The target was the bacterial mRNA interferase RelE: MHGLAFLPEALAEWNALDKGVRSQFRKALEKRLKSPVVESARLRGDLRECFKIKLQSSGHRLVYTIENDQLVVIVVAIGKRDNLAVYKASTKRLS

The starting antibody Fv, numbered sequentially along each chain, was: VH: EVQLVQSGAEVKKPGESLKISCKGSGYDFDDSMIGWVRQMPGKGLEWMGIIILDFDEARYSPSFQGQVTISADKSITTAYLQWSSLKASDTAMYYCARYTVLGFGLAMDLWGQGTLVTVSS VL: DIVMTQTPLSSPVTLGQPASISCRSSQSLVGRDGNNLLSWLQQRPGQPPRLLIYEASNRFSGVPDRFSGSGAGTDFTLKISRVEAEDVGVYYCMQSLQFPFTFGGGTKVEIK

Predicted complex (target, then binder):
């Protein structure tokens, strides 16, 4: 099972989520920590080392990457599905 | 009232273990994060790490990684800072602080009163 | 690690006169949304720190309006428009852009 970490801006985004959305992401992350490479969730282009979790009910997206040498899942960005904002943020935070 | 209350001052010898506490009240503890800050006598502030209460996961400054353990017990709304073997150089004031989102970033908007730890032979 | 450098180390000020404290970071503190992820803290003698300013320029609740923050990128300033006796203490800047979070070395404000 991988450890879990957050980039600081992603942690601020996490903290700003309402409890229902956080609870859904917590469950999804717990599952991903057991097997974080999910090819169907892999992002493309500059973010090809990243994966997404999406919550169909609320429209939220969570982007994470994996630090394989430390077995750590790193949450990079969280946001609503809105004009690709979460993916643009992820690219900037990883550059 | 909204507050963080820390455990009392400690006088210890080198090699002893210690666990100090930081109890939150008057707010939803589980929705927050708790950071720990060291201040050596006459010195500035040093960030030690943070615990994310939703996951019970701690992140440490490299200077403190492996030196201390940050943990929490949500059932009693309390965070902890723990040493397995104290050194004289651990003599300092230790503060806990709540992180909250202000604007788009994290800020330490609530501070405990501090716990003085004195380690001397 | 982001290094935070404060100047001056000590700022003796006549009561009622302004004080100005500088903080410089080793890299830009601009976050995703264009905001500067810098806070200012005050530590009065014998007390824990308290938050004064967040995101470089926003005054925290309950902080008197004689305190103001400005700056962007790598250069930030805290100003006290008219220093009062209760403003004696050490002031710290802190970045929250990346781990580890880091503090400036502190600036002592004292009445001369």
């Amino acid at each position: 099972m991988h450890g879990l970490a957050f980039l600081p801006e992603a942690l601020a985004e996490w903290n700003a989520l309402d409890k229902g959305v956080r609870s859904q992401f917590r469950k999804a992350l717990e599952k991903r920590l057991k097997s974080p490479v999910v090819e169907s969730a892999r992002l493309r282009g500059d973010l090809r080392e990243c994966f997404k979790i999406k919550l169909q009910s609320s429209g939220h997206r969570l982007v994470y990457t994996i630090e394989n040498d430390q077995l750590v899942v790193i949450v990079v960005a969280i946001g609503k599905r809105d004009n690709l904002a979460v993916y643009k943020a992820s690219t900037k935070r990883l550059s | 009232e909204v507050q963080l209350v820390q455990s009392g001052a400690e006088v210890k010898k080198p090699g002893e273990s210690l666990k100090i506490s930081c109890k939150g009240s008057g707010y939803d503890f589980d929705d927050s994060m708790i950071g720990w800050v060291r201040q050596m006598p006459g010195k500035g502030l040093e960030w030690m790490g943070i615990i994310i209460l939703d996951f019970d996961e701690a992140r440490y400054s490299p200077s403190f990684q492996g030196q201390v353990t940050i943990s929490a017990d949500k059932s009693i709304t309390t965070a902890y800072l723990q040493w397995s073997s104290l050194k004289a150089s651990d003599t300092a004031m230790y503060y806990c602080a709540r992180y909250t989102v202000l604007g788009f970033g994290l800020a330490m908007d609530l501070w405990g009163q501090g716990t003085l730890v004195t380690v001397s032979s | 690690d982001i290094v935070m450098t404060q100047t001056p180390l000590s700022s003796p000020v006549t009561l009622g006169q302004p004080a100005s404290i500088s903080c410089r970071s080793s890299q830009s503190l601009v976050g995703r949304d264009g905001n500067n992820l810098l806070s200012w803290l005050q530590q009065r003698p014998g007390q824990p720190p308290r938050l004064l300013i967040y995101e470089a320029s926003n005054r925290f609740s309950g902080v008197p309006d004689r305190f103001s923050g400005s700056g962007a990128g790598t250069d930030f300033t805290l100003k006290i428009s008219r220093v009062e006796a209760e403003d004696v203490g050490v002031y710290y800047c802190m970045q929250s852009l990346q781990f580890p979070f880091t503090f400036g070395g502190g600036t002592k404000v004292e009445i001369k």

Every structure and binding effect described here was predicted by computation, not measured.

The first variant carried light-chain R32->S. The arginine had formed a backbone hydrogen bond with RelE E9 and rested against A89, but lay close to the target's R93. Predicted binding improved, and the variant became the incumbent. Serine kept the E9 and A89 contacts, added hydrogen bonds to E9 and R93, and touched RelE K92. Exchanging charge repulsion for hydrogen bonding probably outweighed a new approach of light-chain D33 to the like-charged RelE E13.

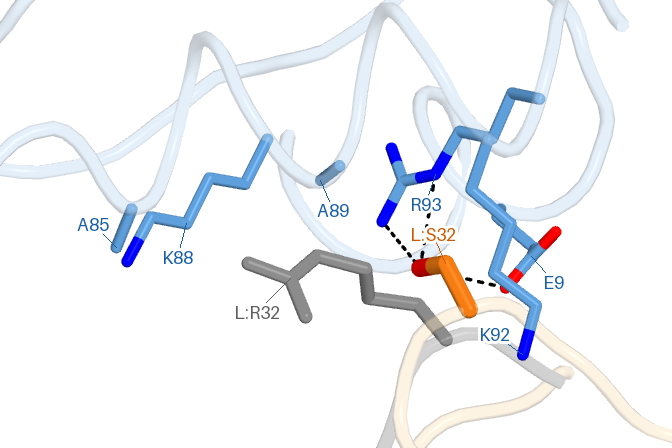
Light-chain R32->S is shown with the old side chain gray, the new one orange, and RelE residues including E9, A89, K92 and R93 blue. Only one of the repeated predictions is pictured each time, with dashes for its possible hydrogen bonds; the text follows the consensus of the predictions, so the two can differ.

Heavy-chain D54->Y replaced an aspartate that hydrogen-bonded to and lay against RelE W14, formed salt bridges with R22 and R26, and made a backbone hydrogen bond to R26. Predicted affinity fell sharply. The complex could not be modelled reliably, but a bulky neutral ring was presumably a poor substitute for a carboxylate beside arginines.

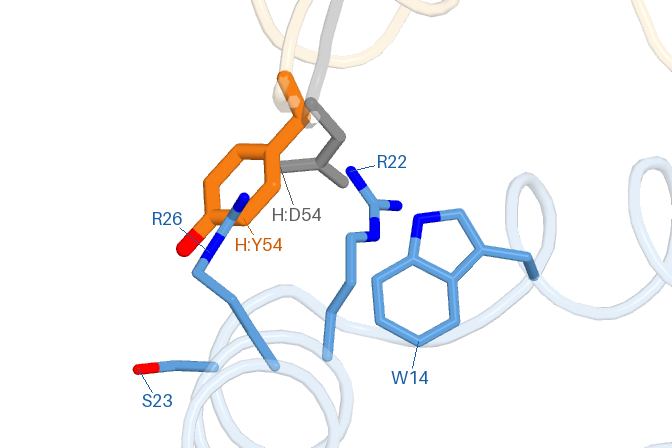
Heavy-chain D54->Y is overlaid on the incumbent's pose near RelE W14, R22 and R26.

Light-chain S32->E altered the serine that bonded to RelE E9 and R93. This variant greatly underperformed the incumbent in silico, and its placement on the target was uncertain. Although glutamate might have paired with R93, it also risked repulsion from the target's E9 and E13.

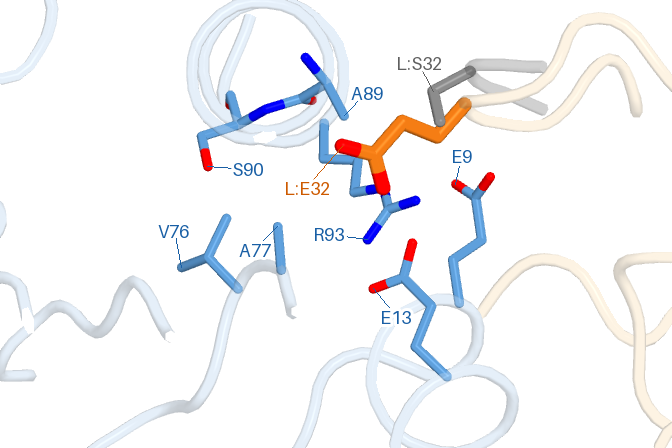
Light-chain S32->E is superimposed on the incumbent's pose near RelE E9, E13 and R93.

Heavy-chain I50->W enlarged a residue that only grazed RelE L11. The variant was predicted to bind more weakly. Tryptophan did pack against L11, but the backbone hydrogen bond between heavy-chain D31 and RelE N15 disappeared, suggesting that accommodating the ring disturbed the fit elsewhere.

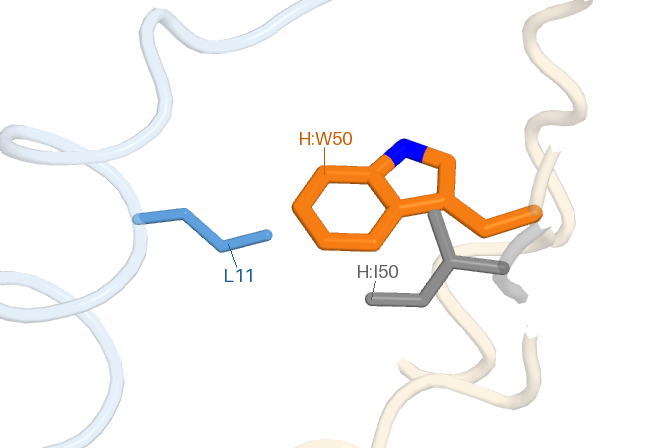
Heavy-chain I50->W appears beside RelE L11.

In light-chain F99->V, a small branched side chain replaced a ring that lay against RelE P8. Predicted binding was severely reduced, and no dependable arrangement of the complex emerged. Aromatic faces pack well against proline, and valine was probably too short to supply that surface.

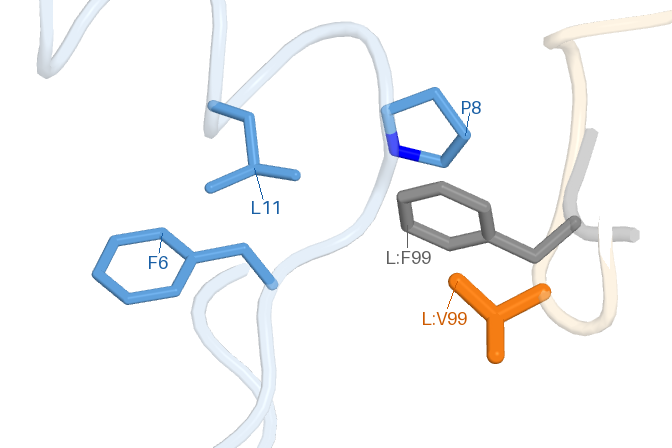
Light-chain F99->V is drawn with RelE F6, P8 and L11.

Heavy-chain F104->K changed a residue in marginal contact with RelE A12. The variant outperformed the incumbent in silico and replaced it, carrying light-chain S32 along. Lysine made equally little contact with A12, so the contacts did not explain the gain.

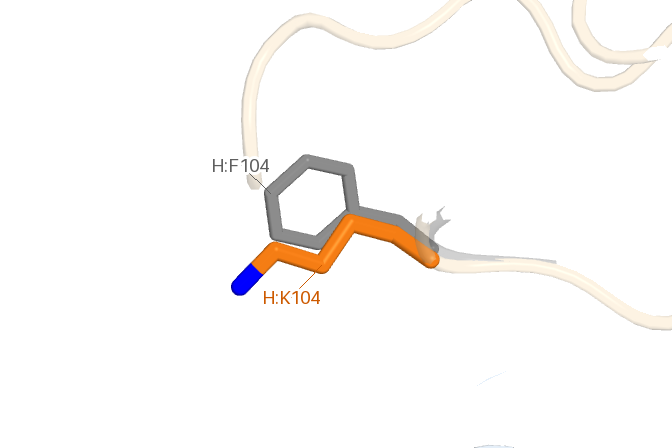
Heavy-chain F104->K is shown with no RelE residue near enough to draw.

Heavy-chain I52->K put lysine where isoleucine had packed against RelE L11. The substitution was predicted to destabilize the complex greatly, and the new contacts could not be assigned with confidence. The likely cost was burying a charge against a hydrophobic surface.

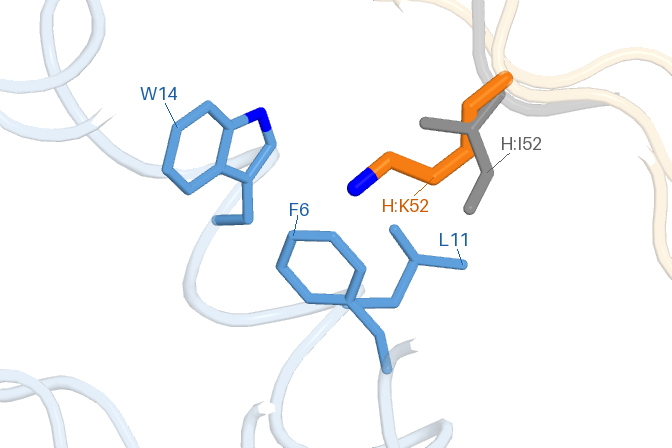
Heavy-chain I52->K is laid onto the incumbent's pose beside RelE F6, L11 and W14.

Heavy-chain D54->I exchanged the aspartate that engaged RelE W14, R22 and R26 for an aliphatic residue. The variant was predicted to bind far more weakly. Isoleucine merely brushed W14 and R26, with no hydrogen bond or salt bridge. Together with the tyrosine result, this pointed to a need for the carboxylate itself.

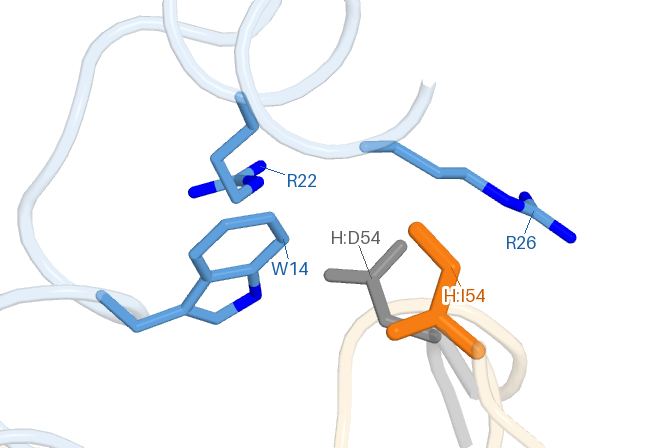
Heavy-chain D54->I appears with RelE W14, R22 and R26.

Light-chain F101->H altered another ring resting on RelE P8. Predicted affinity fell. Histidine scarcely reached the proline, probably because its smaller, more polar ring offered less hydrophobic surface.

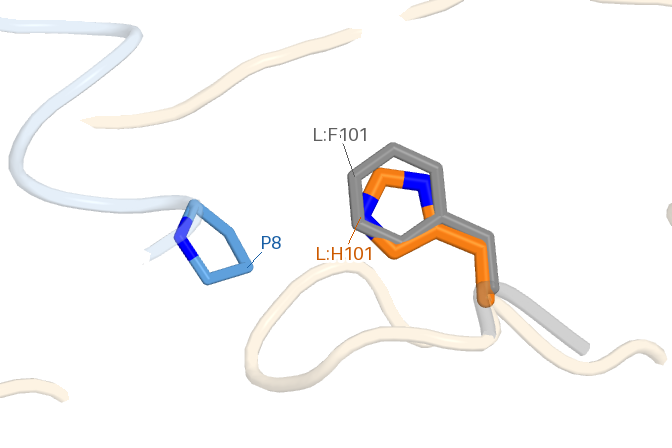
Light-chain F101->H is shown next to RelE P8.

Heavy-chain F55->Y added a hydroxyl to a ring nestled among RelE L4, F6 and W14. In silico, the variant underperformed by a wide margin. Tyrosine kept the same partners and light-chain S32 gained packing against RelE R93, so the contacts gave no clear cause. The hydroxyl may have been costly to bury in this nonpolar patch.

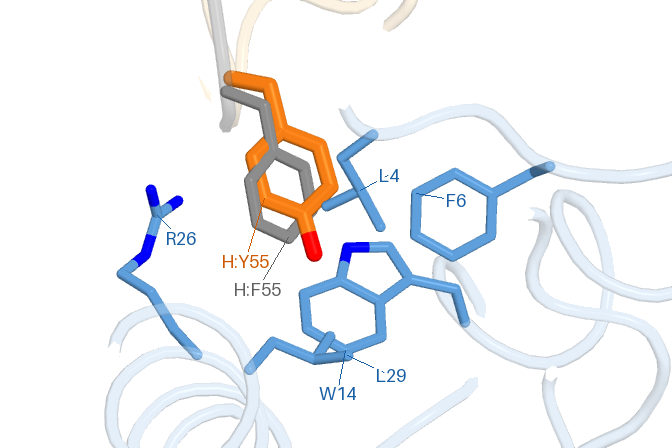
Heavy-chain F55->Y is drawn among RelE L4, F6, W14, R26 and L29.

Heavy-chain I52->L swapped the isoleucine on RelE L11 for its isomer. Predicted binding was essentially unchanged, and the incumbent stayed. Leucine reached RelE F6 as well as L11, while heavy-chain D54 lost its salt bridge to RelE R26, and these effects may have cancelled.

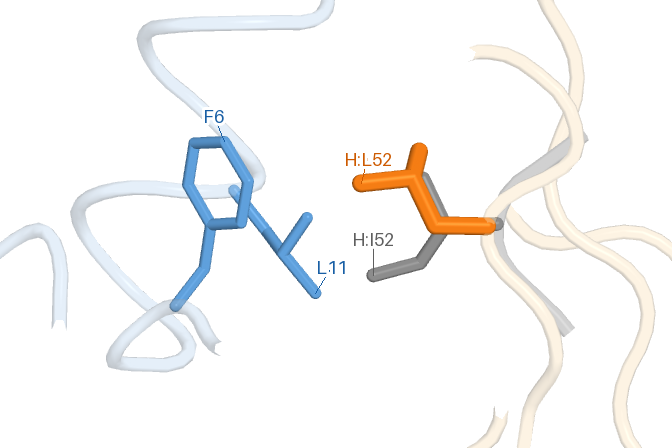
Heavy-chain I52->L appears beside RelE F6 and L11.

The next variant combined heavy-chain D54->W, at the aspartate bound to RelE W14, R22 and R26, with light-chain S32->Q, at the serine bonded to RelE E9 and R93. Predicted affinity dropped steeply, and the binding geometry was left unresolved. Losing the aspartate could have sufficed, judging by earlier variants, but the effects of the substitutions were not separated.

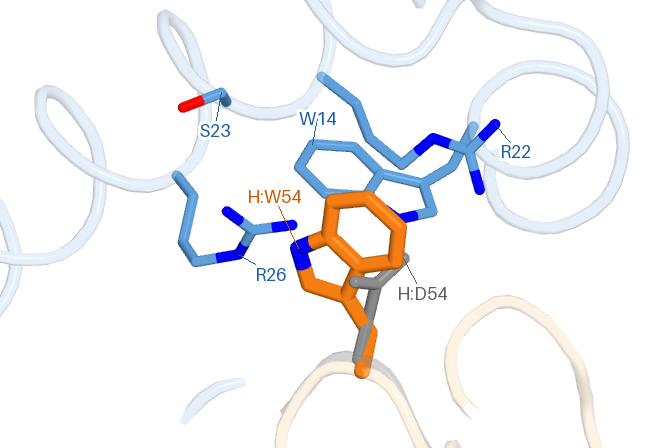
Heavy-chain D54->W is overlaid on the incumbent's pose near RelE W14, R22 and R26.

Heavy-chain F55->I placed a branched side chain where the ring had met RelE L4, F6 and W14. Predicted binding was greatly reduced. Isoleucine still touched those residues, leaving no lost partner to account for the result. Taken with tyrosine, it suggested that the patch required both the flat shape and the nonpolar character of phenylalanine.

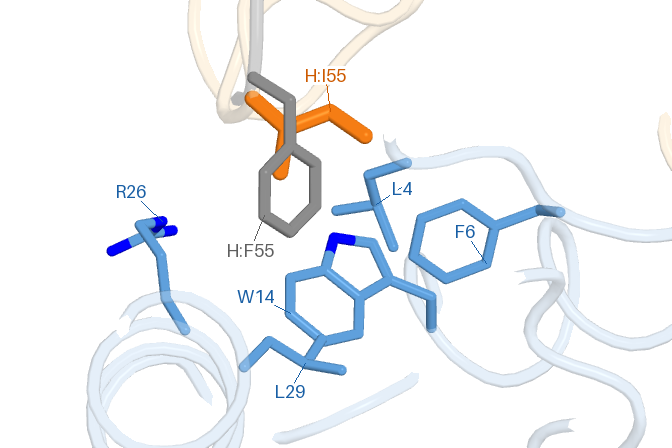
Heavy-chain F55->I is shown among RelE L4, F6, W14, R26 and L29.

Light-chain G31->L and L97->G came together. The glycine had lightly touched RelE E9, and the leucine had skimmed P8 and E9. The pair was predicted to destabilize the complex markedly. Light-chain L31 packed against E9, while G97 kept only a faint contact with P8. Light-chain S32 lost its packing against RelE A89 and its hydrogen bond to R93, although light-chain D33 no longer lay close to RelE E13. The loop bearing the serine may have shifted, but neither substitution could be singled out.

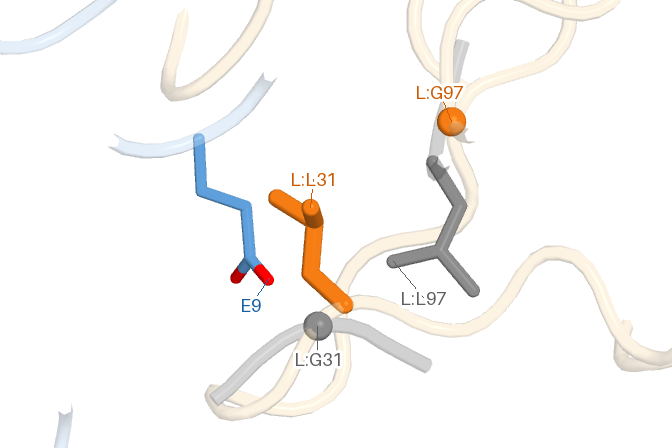
Light-chain G31->L and L97->G are drawn with RelE E9.

Another variant joined heavy-chain L106->I, at a leucine lying against RelE L11 and A12, with light-chain S96->F, at a serine just within reach of RelE P8. It underperformed the incumbent in silico. Isoleucine retained A12 but lost L11, and phenylalanine still hardly touched P8. The lost packing was a plausible cause, though neither substitution was tested alone.

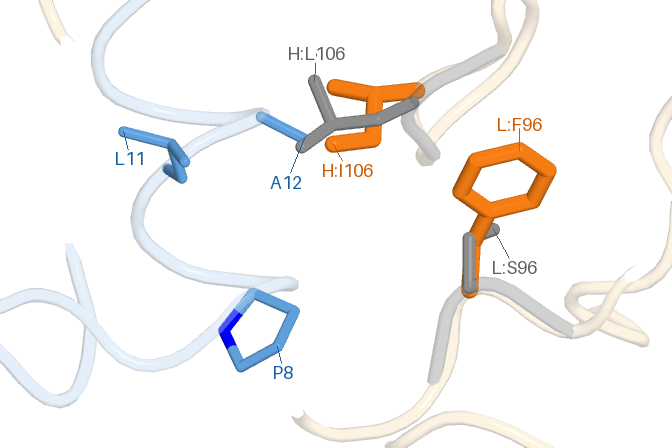
Heavy-chain L106->I and light-chain S96->F appear with RelE P8, L11 and A12.

Heavy-chain D31->L replaced an aspartate that formed salt bridges with RelE K19 and R22 and a backbone hydrogen bond with N15. Much weaker binding was predicted, with no trustworthy model of the complex. Leucine's inability to pair with the basic residues was the likely reason.

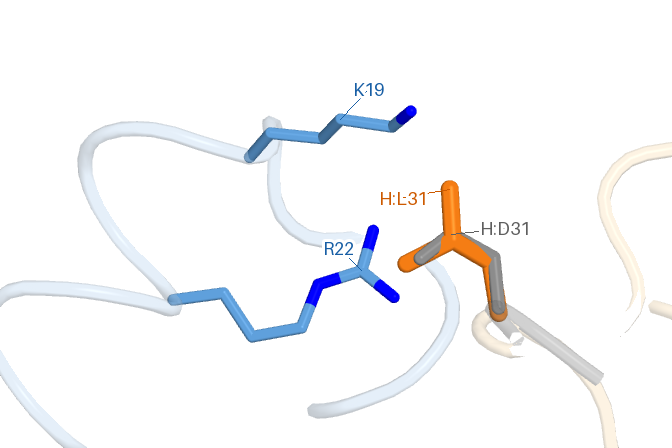
Heavy-chain D31->L is superimposed on the incumbent's pose near RelE K19 and R22.

Heavy-chain M33->V was paired with light-chain Q98->L. The methionine had packed against RelE L11 and N15, whereas the glutamine only grazed P8. The variant was predicted to bind more tightly and became the incumbent. Valine kept L11 and gave up N15, and leucine remained at the fringe of P8. These contacts did not account for the improvement, which could have come from either substitution or both.

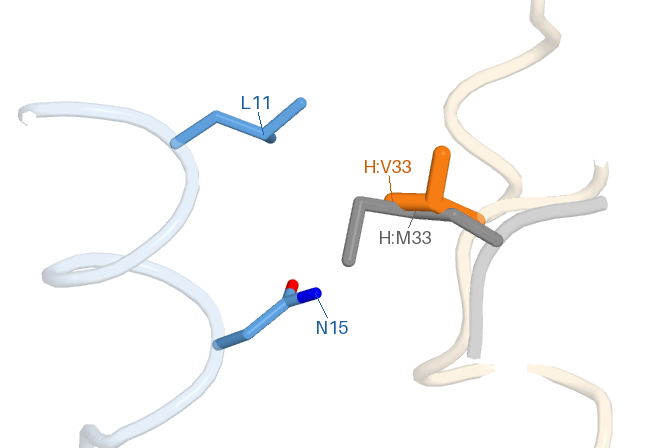
Heavy-chain M33->V is shown beside RelE L11 and N15.

The best design overall carried heavy-chain M33->V and F104->K with light-chain R32->S and Q98->L. It far outperformed the starting antibody in silico, and its interface was modelled with confidence.

Its sequence was: VH: EVQLVQSGAEVKKPGESLKISCKGSGYDFDDSVIGWVRQMPGKGLEWMGIIILDFDEARYSPSFQGQVTISADKSITTAYLQWSSLKASDTAMYYCARYTVLGKGLAMDLWGQGTLVTVSS VL: DIVMTQTPLSSPVTLGQPASISCRSSQSLVGSDGNNLLSWLQQRPGQPPRLLIYEASNRFSGVPDRFSGSGAGTDFTLKISRVEAEDVGVYYCMQSLLFPFTFGGGTKVEIK

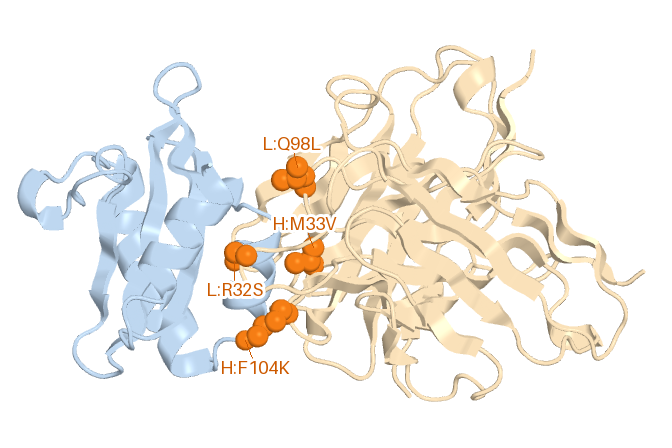
The whole final complex is shown with RelE pale blue, the antibody pale orange, and the side chains that differ from the start as orange spheres.

Against RelE, the predictions favored acidic side chains opposite the target's K19, R22 and R26. Heavy-chain D31 and D54 tolerated none of the uncharged replacements tried, and heavy-chain D28, which was never varied, also paired with K19. The neighboring hydrophobic surface of RelE, formed by L4, F6, L11 and W14, was best served by phenylalanine at heavy-chain 55 and isoleucine or leucine at heavy-chain 52. Leucine at heavy-chain 106 appeared to suit RelE L11 and A12, on less direct evidence. RelE P8 favored phenylalanines at light-chain 99 and 101, and the mixed charges of RelE E9 and R93 favored a small, neutral hydrogen-bonding residue, serine, at light-chain 32.

The predictions argued against a charge at light-chain 32 or heavy-chain 52, a bulky ring at heavy-chain 50, and even conservative changes to heavy-chain F55. They left more freedom at the margin of the interface, where heavy-chain 104 did better with lysine than with phenylalanine.